The target was the 8-oxo-dGTP pyrophosphatase MutT, a NUDIX-family protein from Streptomyces.

Target sequence: MARTEYYDDPAAPEPNSMVVAASAVVTDDEGRVLLQRRRDNDLWALPGGGMEMTDSLPGTAVREVKEETGLDVEITGLVGTYTDPRHVIAYSDGEVRRQFNVCFTARVVCGVAASGWRFGTEARRRAPPHGEDGAHTRGKL

Starting minibinder sequence: MTKEEAVEVLKKALEELDEASEEQGGLGAVVPMPKETFKKVLIAEGETSSPEARRFGPLFQYLPLFNQ

Folding the sequences together gives this model.
């Protein structure tokens, strides 16, 4: 599923969807911040994604970090909420998304190997074993 | 920071990020960045609309609350 991000762009399509999302400034024991190179648009971003019907917002952040990086984290605080209407995300299926994004701070859980994430391996809980769900659940932040 | 300085900050950050990501196979890579560098990248991304700034998506949105 192709995903295009628009920011302050007059060519952006009109939004037709509003999604609650969480993102996280994840830090390691050395205070370094984790960035992810997104598979769907090749952008460097904070890990995060959309809240599902069974999530709390802090739980969304923890789940998405685990899915994207393999790391277990604990939420340590709140950075803020981000609702800029100039930020629009279009999908090839016709969804044009606005987000209510809540950004948290998080720390890698003590006792989990900080270098334990895997190259090219997906820890996607909701994807079929071989990726058949049509890209419904990729981190869309 | 000037627009020229912002582009240089972003170029250096991207060189390091992209190089480290190749060690992980590129897309999907997870790369740590020093916190002070992250703050500089946030500021720089917001100062310019250059191609380098468009490699991020978009981090500068977090700037007003993160730095205050």

All structures and binding outcomes here were predicted from models of the interface, and none was measured.

The first variant changed the binder's serine 21 to proline and phenylalanine 38 to leucine. Ser21 had hydrogen-bonded to the target's Arg37 and rested on Trp44, while Phe38 lay against the target's Val33, Leu35 and Leu46. The pair was predicted to destabilize the complex severely, and no reliable pose emerged. Proline probably disturbed the first helix as well as removing a hydroxyl, and leucine may have underfilled the hydrophobic patch.

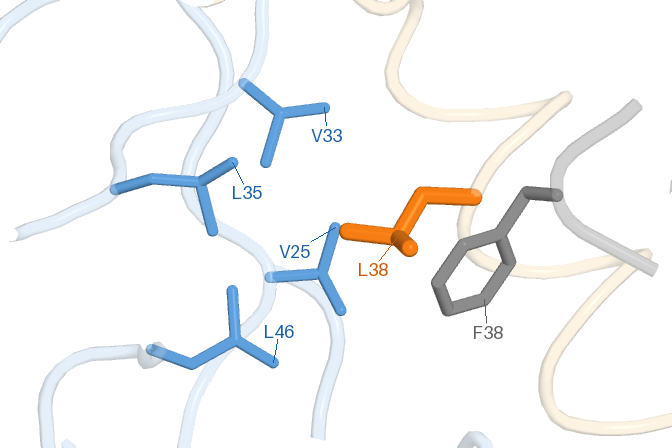
Phenylalanine 38 to leucine near the target's Val33, Leu35 and Leu46, with the old side chain gray, the new one orange and target residues blue. Dashes in these pictures mark polar contacts in a single prediction; a bond that most other predictions lack is treated as absent in the text.

The starting design remained the template for leucine 14 to asparagine, leucine 17 to asparagine, glycine 28 to leucine and arginine 54 to glutamate. On the target, Leu14 had grazed Trp44, Leu17 had packed against Leu35 and Trp44, Gly28 had paired with the Arg37 backbone, and Arg54 had brushed Leu43. A large destabilization was predicted, with the binder's placement uncertain. Polar groups on the helix's hydrophobic face, or crowding at position 28, could have been responsible.

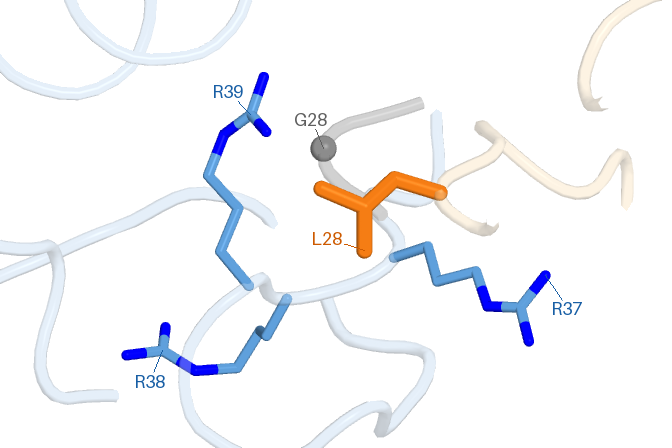
Glycine 28 to leucine, overlaid on the template's pose beside the target's Arg37, Arg38 and Arg39.

Aspartate 18 to tyrosine came with phenylalanine 66 to glutamate. Asp18 had formed a salt bridge with the target's Arg37 and a hydrogen bond with Trp44; Phe66 had only skimmed the target's Val25, Val79 and Tyr82. This variant was predicted to destabilize the complex greatly and could not be placed with confidence. Plausibly, it removed a charge where the target offered a partner and added one beside nonpolar residues.

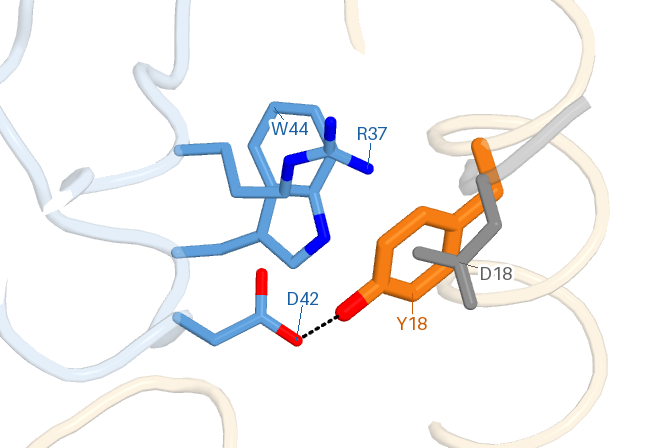
Aspartate 18 to tyrosine with the target's Arg37, Asp42 and Trp44.

Another variant combined proline 32 to valine with glycine 57 to proline. Pro32, in the binder's strand, had leaned on the target's Arg32 and Trp117, and Gly57, in a loop, had made a backbone hydrogen bond with the target's Trp44. The prediction was a much less stable complex, without a dependable pose. The contacts did not explain this, and the result judged only the pair on this template.

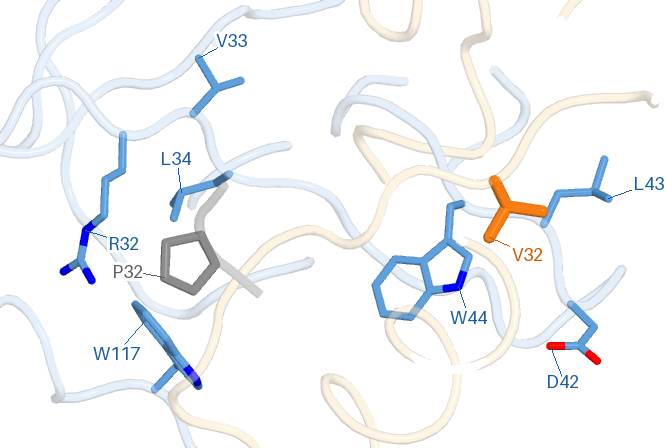
Proline 32 to valine, overlaid on the template's pose near the target's Arg32, Val33, Leu34 and Trp117.

Aspartate 18 to glutamate, glycine 28 to alanine, valine 30 to isoleucine and proline 32 to alanine were tried together. Asp18 and Gly28 had both held the target's Arg37, Val30 had touched its Leu34 and Thr69, and Pro32 its Arg32 and Trp117. These mutations were predicted to destabilize the complex sharply. Ile30 kept its partners, but Glu18 lost the salt bridge, Ala28 the backbone bond and Ala32 the Trp117 contact. The binder's Leu27 also left the target's Asp42. The grip around Arg37 apparently depended on precise geometry, beyond having the right charge.

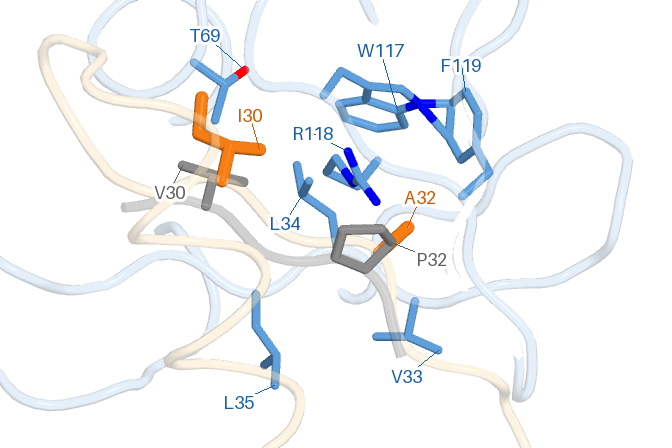
Valine 30 to isoleucine and proline 32 to alanine near the target's Leu34, Thr69 and Trp117.

The next mutations were leucine 17 to isoleucine, phenylalanine 38 to leucine, leucine 59 to tyrosine and phenylalanine 66 to methionine. Leu17, Phe38 and Leu59 had all converged on the target's Leu35, with Leu59 also meeting Ala45, while Phe66 lay at the fringe. Modelling predicted a strong destabilization and found no convincing arrangement. Reshaping several side chains around one target residue may have spoiled their fit despite preserving much of their hydrophobicity.

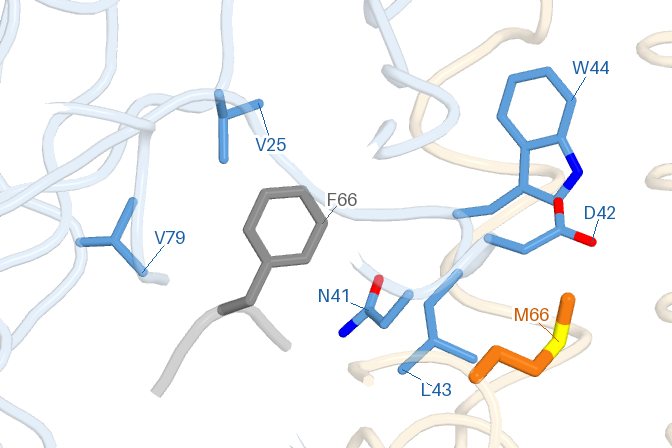
Phenylalanine 66 to methionine, overlaid on the template's pose, with target residues including Val25 and Val79.

Glutamine 24 to phenylalanine, leucine 27 to methionine, phenylalanine 38 to leucine and phenylalanine 60 to alanine followed. On the target, Gln24 had touched Phe119; Leu27 had packed on Arg37, Arg39 and Asp42, with a backbone hydrogen bond to Arg39; Phe38 had covered Val33, Leu35 and Leu46; and Phe60 had met Tyr7. The set was predicted to destabilize the complex heavily, leaving the pose unresolved. Leu38 had now appeared repeatedly in such variants, which made it suspect, though it was never tested alone.

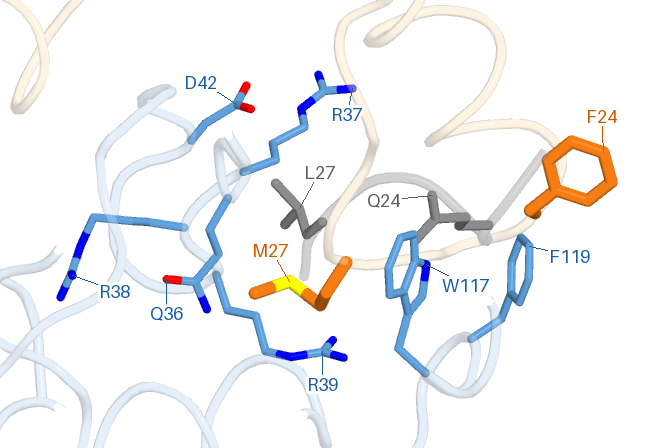
Leucine 27 to methionine and glutamine 24 to phenylalanine, overlaid on the template's pose near the target's Arg37, Arg39 and Phe119.

Proline 32 to aspartate was paired with proline 58 to isoleucine. Pro32 had sat against the target's Arg32 and Trp117, and Pro58 against its His87. A steep loss of stability was predicted, and no trustworthy pose remained. Although aspartate might have paired with Arg32, position 32 may have needed nonpolar packing more, and the loop may have missed the rigidity of Pro58.

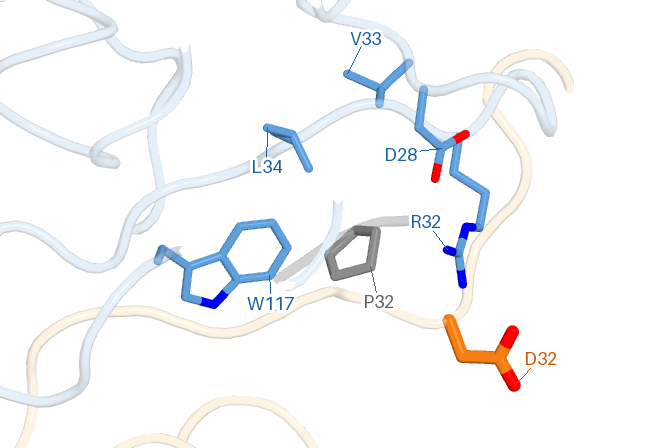
Proline 32 to aspartate, overlaid on the template's pose near the target's Asp28, Arg32 and Trp117.

A further variant carried aspartate 18 to glutamate, leucine 27 to glycine, phenylalanine 60 to glycine and phenylalanine 66 to proline. Asp18 and Leu27 had both engaged the target's Arg37, Phe60 had covered its Tyr7, and Phe66 had made only glancing contacts. It was predicted to destabilize the complex drastically, with no settled binding mode. Besides the lost packing, glycine and proline probably weakened the binder's fourth helix.

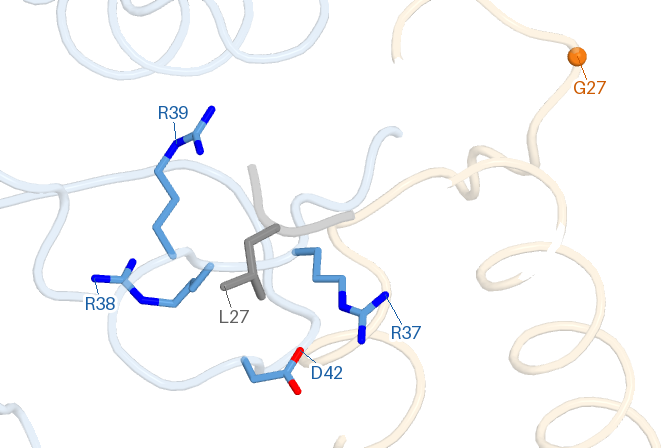
Leucine 27 to glycine, overlaid on the template's pose beside the target's Arg37, Arg39 and Asp42.

Alanine 29 to serine, arginine 55 to lysine, phenylalanine 56 to tyrosine and phenylalanine 60 to tyrosine were all conservative mutations. Ala29 had paired with the target's Arg37 backbone. Arg55 had bonded to the target's Trp44 backbone while lying near the like-charged Arg37, and Phe56 and Phe60 had packed on its Trp44 and Tyr7, respectively. The complex was predicted to be greatly destabilized. Yet the backbone bonds and ring packing survived, and Lys55 no longer sat close to Arg37, so the contacts offered no explanation.

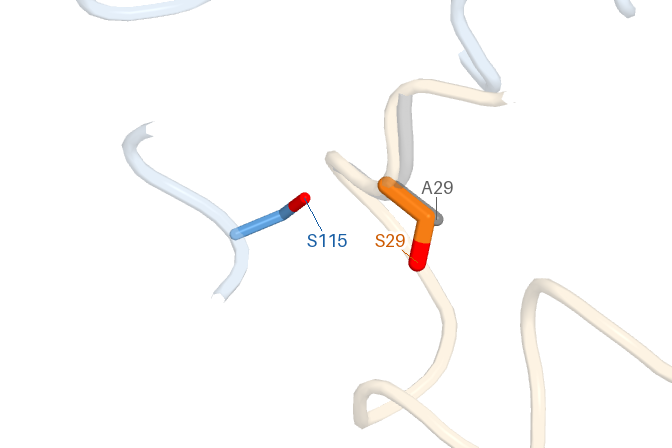
Alanine 29 to serine near the target's Ser115, with the template overlaid on the variant's pose.

Leucine 27 to tyrosine, valine 30 to leucine, proline 34 to methionine and phenylalanine 60 to tyrosine made up another variant. Leu27 had nestled by the target's Arg37 and Arg39, Val30 against Leu34 and Thr69, and Phe60 against Tyr7; Pro34 had just reached the target's Arg32. Predicted stability fell far below the template's, and the pose was indeterminate. Leucine favors strands less than valine does, so the pairing with the target may have suffered.

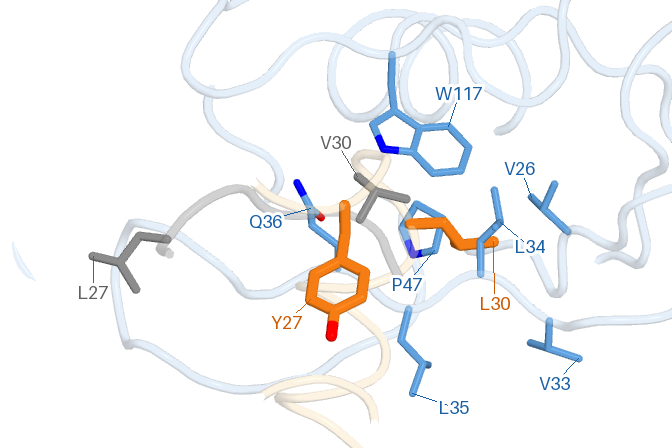
Valine 30 to leucine and leucine 27 to tyrosine, overlaid on the template's pose near the target's Leu34, Leu35 and Gln36.

Leucine 14 to glutamate, glutamine 24 to glutamate, arginine 55 to lysine and glutamine 61 to asparagine came next. Gln24 had packed on the target's Phe119 and Arg55 had bonded to its Trp44 backbone. Leu14 had lightly touched the target's Trp44, and Gln61 its Tyr82 and His87. Together they were predicted to destabilize the complex profoundly, and no credible pose resulted. New negative charges beside aromatic surfaces were one possible cause.

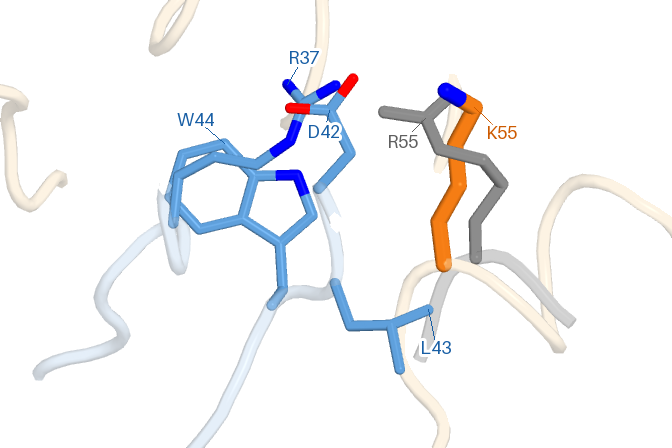
Arginine 55 to lysine with the target's Arg37, Asp42, Leu43 and Trp44.

Glutamine 24 to leucine and leucine 27 to valine were joined by tyrosine 62 to glutamine and leucine 65 to isoleucine. Gln24 had met the target's Phe119, and Leu27 its Arg37, Arg39 and Asp42. Tyr62 had packed on the target's Leu46, Tyr82 and Cys103 and hydrogen-bonded to Ser23 and Tyr82, while Leu65 lay on its Gly80 and Tyr82. A major destabilization was predicted, with no well-defined pose. Glutamine probably could not replace the broad packing of the Tyr62 ring, although the other mutations may have contributed.

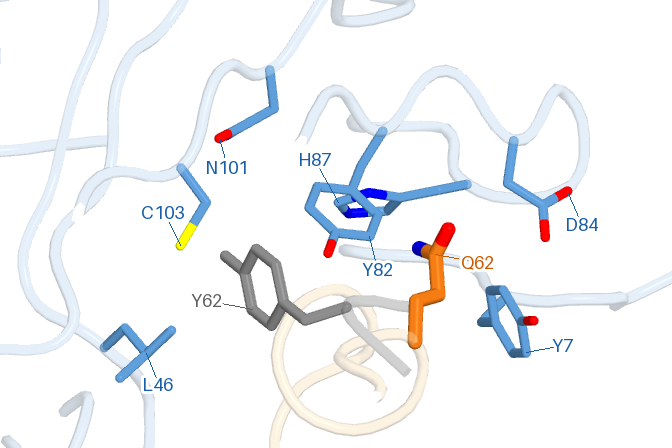
Tyrosine 62 to glutamine among target residues including Leu46, Tyr82, Asn101 and Cys103.

Leucine 17 to phenylalanine and aspartate 18 to methionine altered neighbors in the first helix. Both had contacted the target's Trp44, with Leu17 also reaching Leu35 and Asp18 pairing with Arg37. The two were predicted to destabilize the complex severely, and the binder found no reliable position. Methionine could not form the salt bridge, and phenylalanine may have been too bulky.

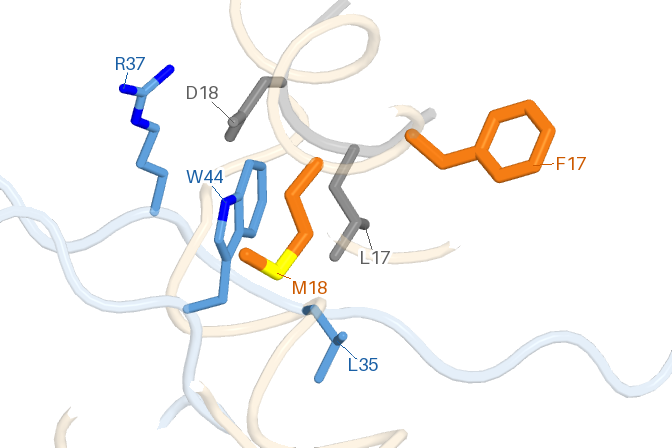
Leucine 17 to phenylalanine and aspartate 18 to methionine, overlaid on the template's pose beside the target's Leu35, Arg37 and Trp44.

Leucine 17 to valine was then combined with arginine 55 to tryptophan. These binder residues had flanked the target's Trp44, Leu17 through packing and Arg55 through a backbone bond. The modelled complex was far less stable and its geometry uncertain. Valine may have been too short and a poor helix former, and removing the positive charge near the target's Arg37 did not rescue the pair.

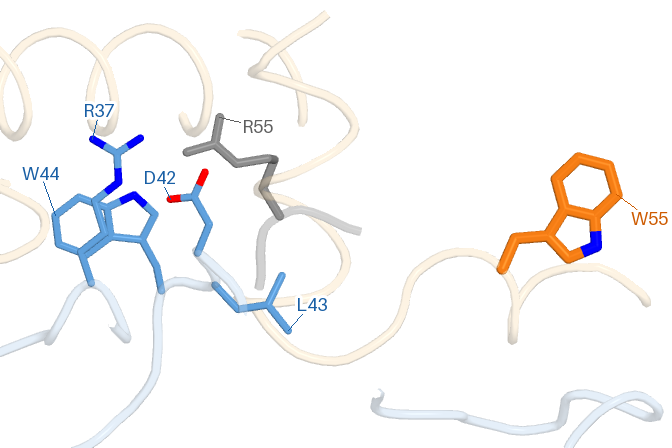
Arginine 55 to tryptophan, overlaid on the template's pose near the target's Arg37, Asp42 and Trp44.

Leucine 27 to glycine and phenylalanine 60 to glycine returned without other mutations, removing side chains that had rested on the target's Arg37, Arg39 and Asp42 and on its Tyr7, respectively. This pair was enough for a large predicted destabilization, again with no dependable pose. Lost packing and greater backbone flexibility were both plausible causes.

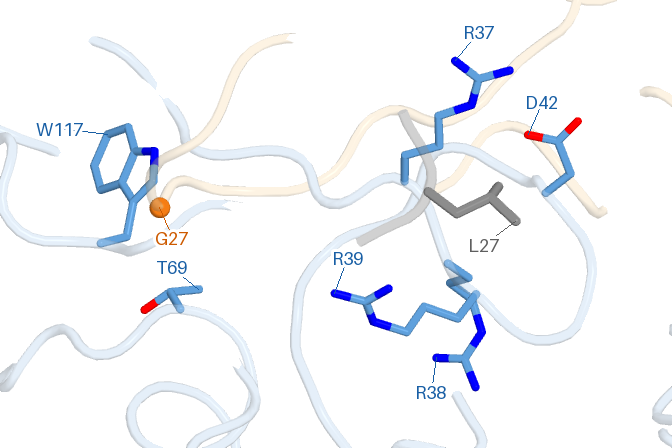
Leucine 27 to glycine, overlaid on the template's pose, with target residues including Arg37, Arg38, Arg39 and Asp42.

Proline 32 to valine was revisited with arginine 54 to lysine, phenylalanine 60 to histidine and proline 64 to aspartate. On the target, Pro32 had touched Arg32 and Trp117, Arg54 had grazed Leu43, and Phe60 had packed on Tyr7; Pro64 had no persistent partner. The variant was predicted to stabilize the complex and became the template. Val32 added packing on the target's Val33 and Leu34, Asp64 packed on and hydrogen-bonded to its Tyr82, and Leu65 reached its Val25. Lys54 still only grazed Leu43. His60 made no lasting contact, Leu59 left the target's Ala45, and Tyr62 lost its hydrogen bonds to the target's Ser23 and Tyr82. The gains along the strand and at Tyr82 presumably outweighed these losses, but no mutation was isolated.

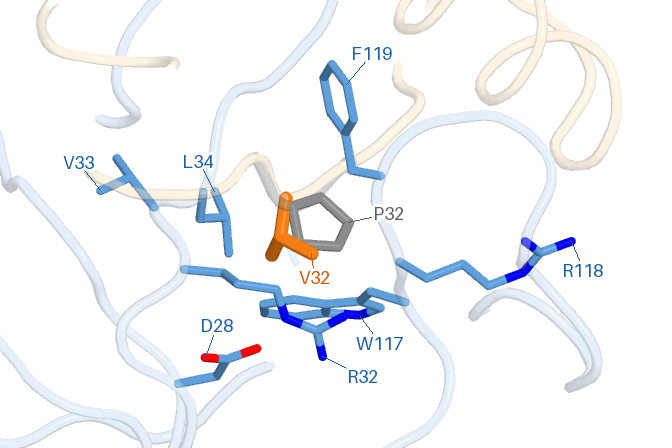
Proline 32 to valine near the target's Arg32, Val33, Leu34 and Trp117, with the previous template overlaid on the variant's pose.

The new template received glutamine 24 to tyrosine, leucine 27 to tryptophan, alanine 29 to glutamine and lysine 35 to tyrosine. Gln24 had only brushed the target's His130, Leu27 had held its Arg37, Arg39 and Asp42, Ala29 had paired with its Arg37 backbone, and Lys35 had lain on its Val33. These mutations were predicted to destabilize the complex and were not kept. Gln29 and Tyr35 preserved the old contacts, and Tyr24 gained the target's Ala123 and Arg124. His60 also met the target's Tyr7, and Tyr62 rebonded to its Ser23. Trp27, however, retained only packing on Arg39, suggesting that the additions did not compensate for a poorer fit there.

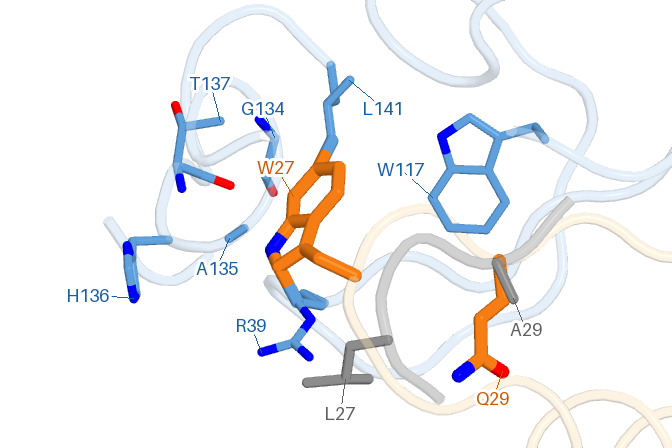
Leucine 27 to tryptophan and alanine 29 to glutamine, with target residues including Arg39, Trp117 and His136.

Glutamate 19 to asparagine and glycine 57 to proline were made on the same template. Glu19 had no regular target contact, and Gly57 had hydrogen-bonded to the target's Trp44 backbone. The pair was predicted to stabilize the complex and was retained. Asn19 stayed clear of the target, while Pro57 traded the backbone bond for packing on its Leu43 and Ala45. Arg55 gained a hydrogen bond to the target's Asp42 backbone, Pro58 packed on its Tyr7, and His60 hydrogen-bonded to that tyrosine. Proline may have settled the loop, though Asn19 could have contributed indirectly. Val32 and Pro57 had together been predicted to destabilize the starting complex, so their effect seemingly depended on the accompanying mutations.

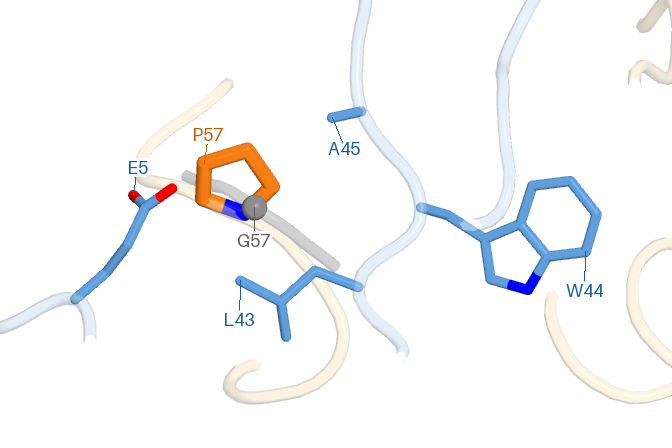
Glycine 57 to proline with the target's Glu5, Leu43, Trp44 and Ala45.

This variant was the best overall, with a confidently modelled interface and a complex predicted to be more stable than the starting one. It carried Asn19, Val32, Lys54, Pro57, His60 and Asp64.

Final sequence: MTKEEAVEVLKKALEELDNASEEQGGLGAVVVMPKETFKKVLIAEGETSSPEAKRFPPLHQYLDLFNQ

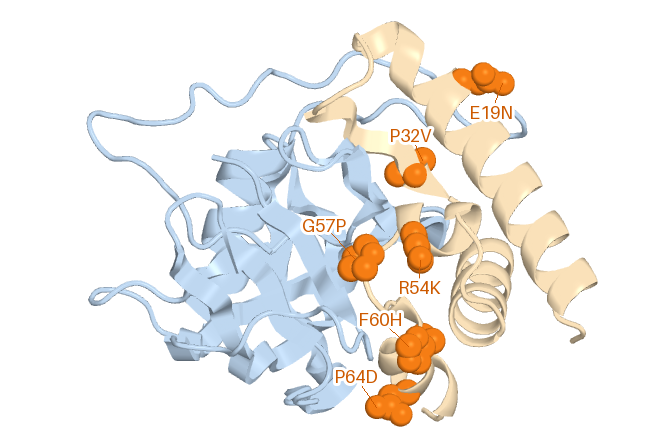
The final complex, with the target pale blue, the binder pale orange and side chains that differ from the start shown as orange spheres.

The predictions favored a binder strand paired with the target's Val33, Leu35 and Arg37 backbone, with glycine at binder position 28 and valines at 30 to 32. Around the target's Arg37 and Trp44, they favored the binder's short acidic Asp18, small polar Ser21 and leucines at 17 and 27. The binder's Phe38 covered the hydrophobic target residues Val33 and Leu46, and Arg55, despite lying near Arg37, ended in a salt bridge with the target's Asp42.

Farther along, the favored binder had prolines at 57 and 58 against the target's Leu43, Ala45, Tyr7 and His87, and a hydrogen-bonding ring, His60, at Tyr7. Its aromatic Tyr62 packed on the target's Leu46, Tyr82 and Cys103 and bonded to Asn101. Asp64 supplied a polar partner for the target's Tyr82, and Leu65 a nonpolar one for its Val25 and Val79.

The predictions disfavored variants that resized binder residues 17, 18, 27, 28 or 38, stripped the ring from 62, or put glycine into the fourth helix, and even conservative sets often fared badly. Because mutations always came in groups, these preferences were inferred from combinations and were not established for any single position.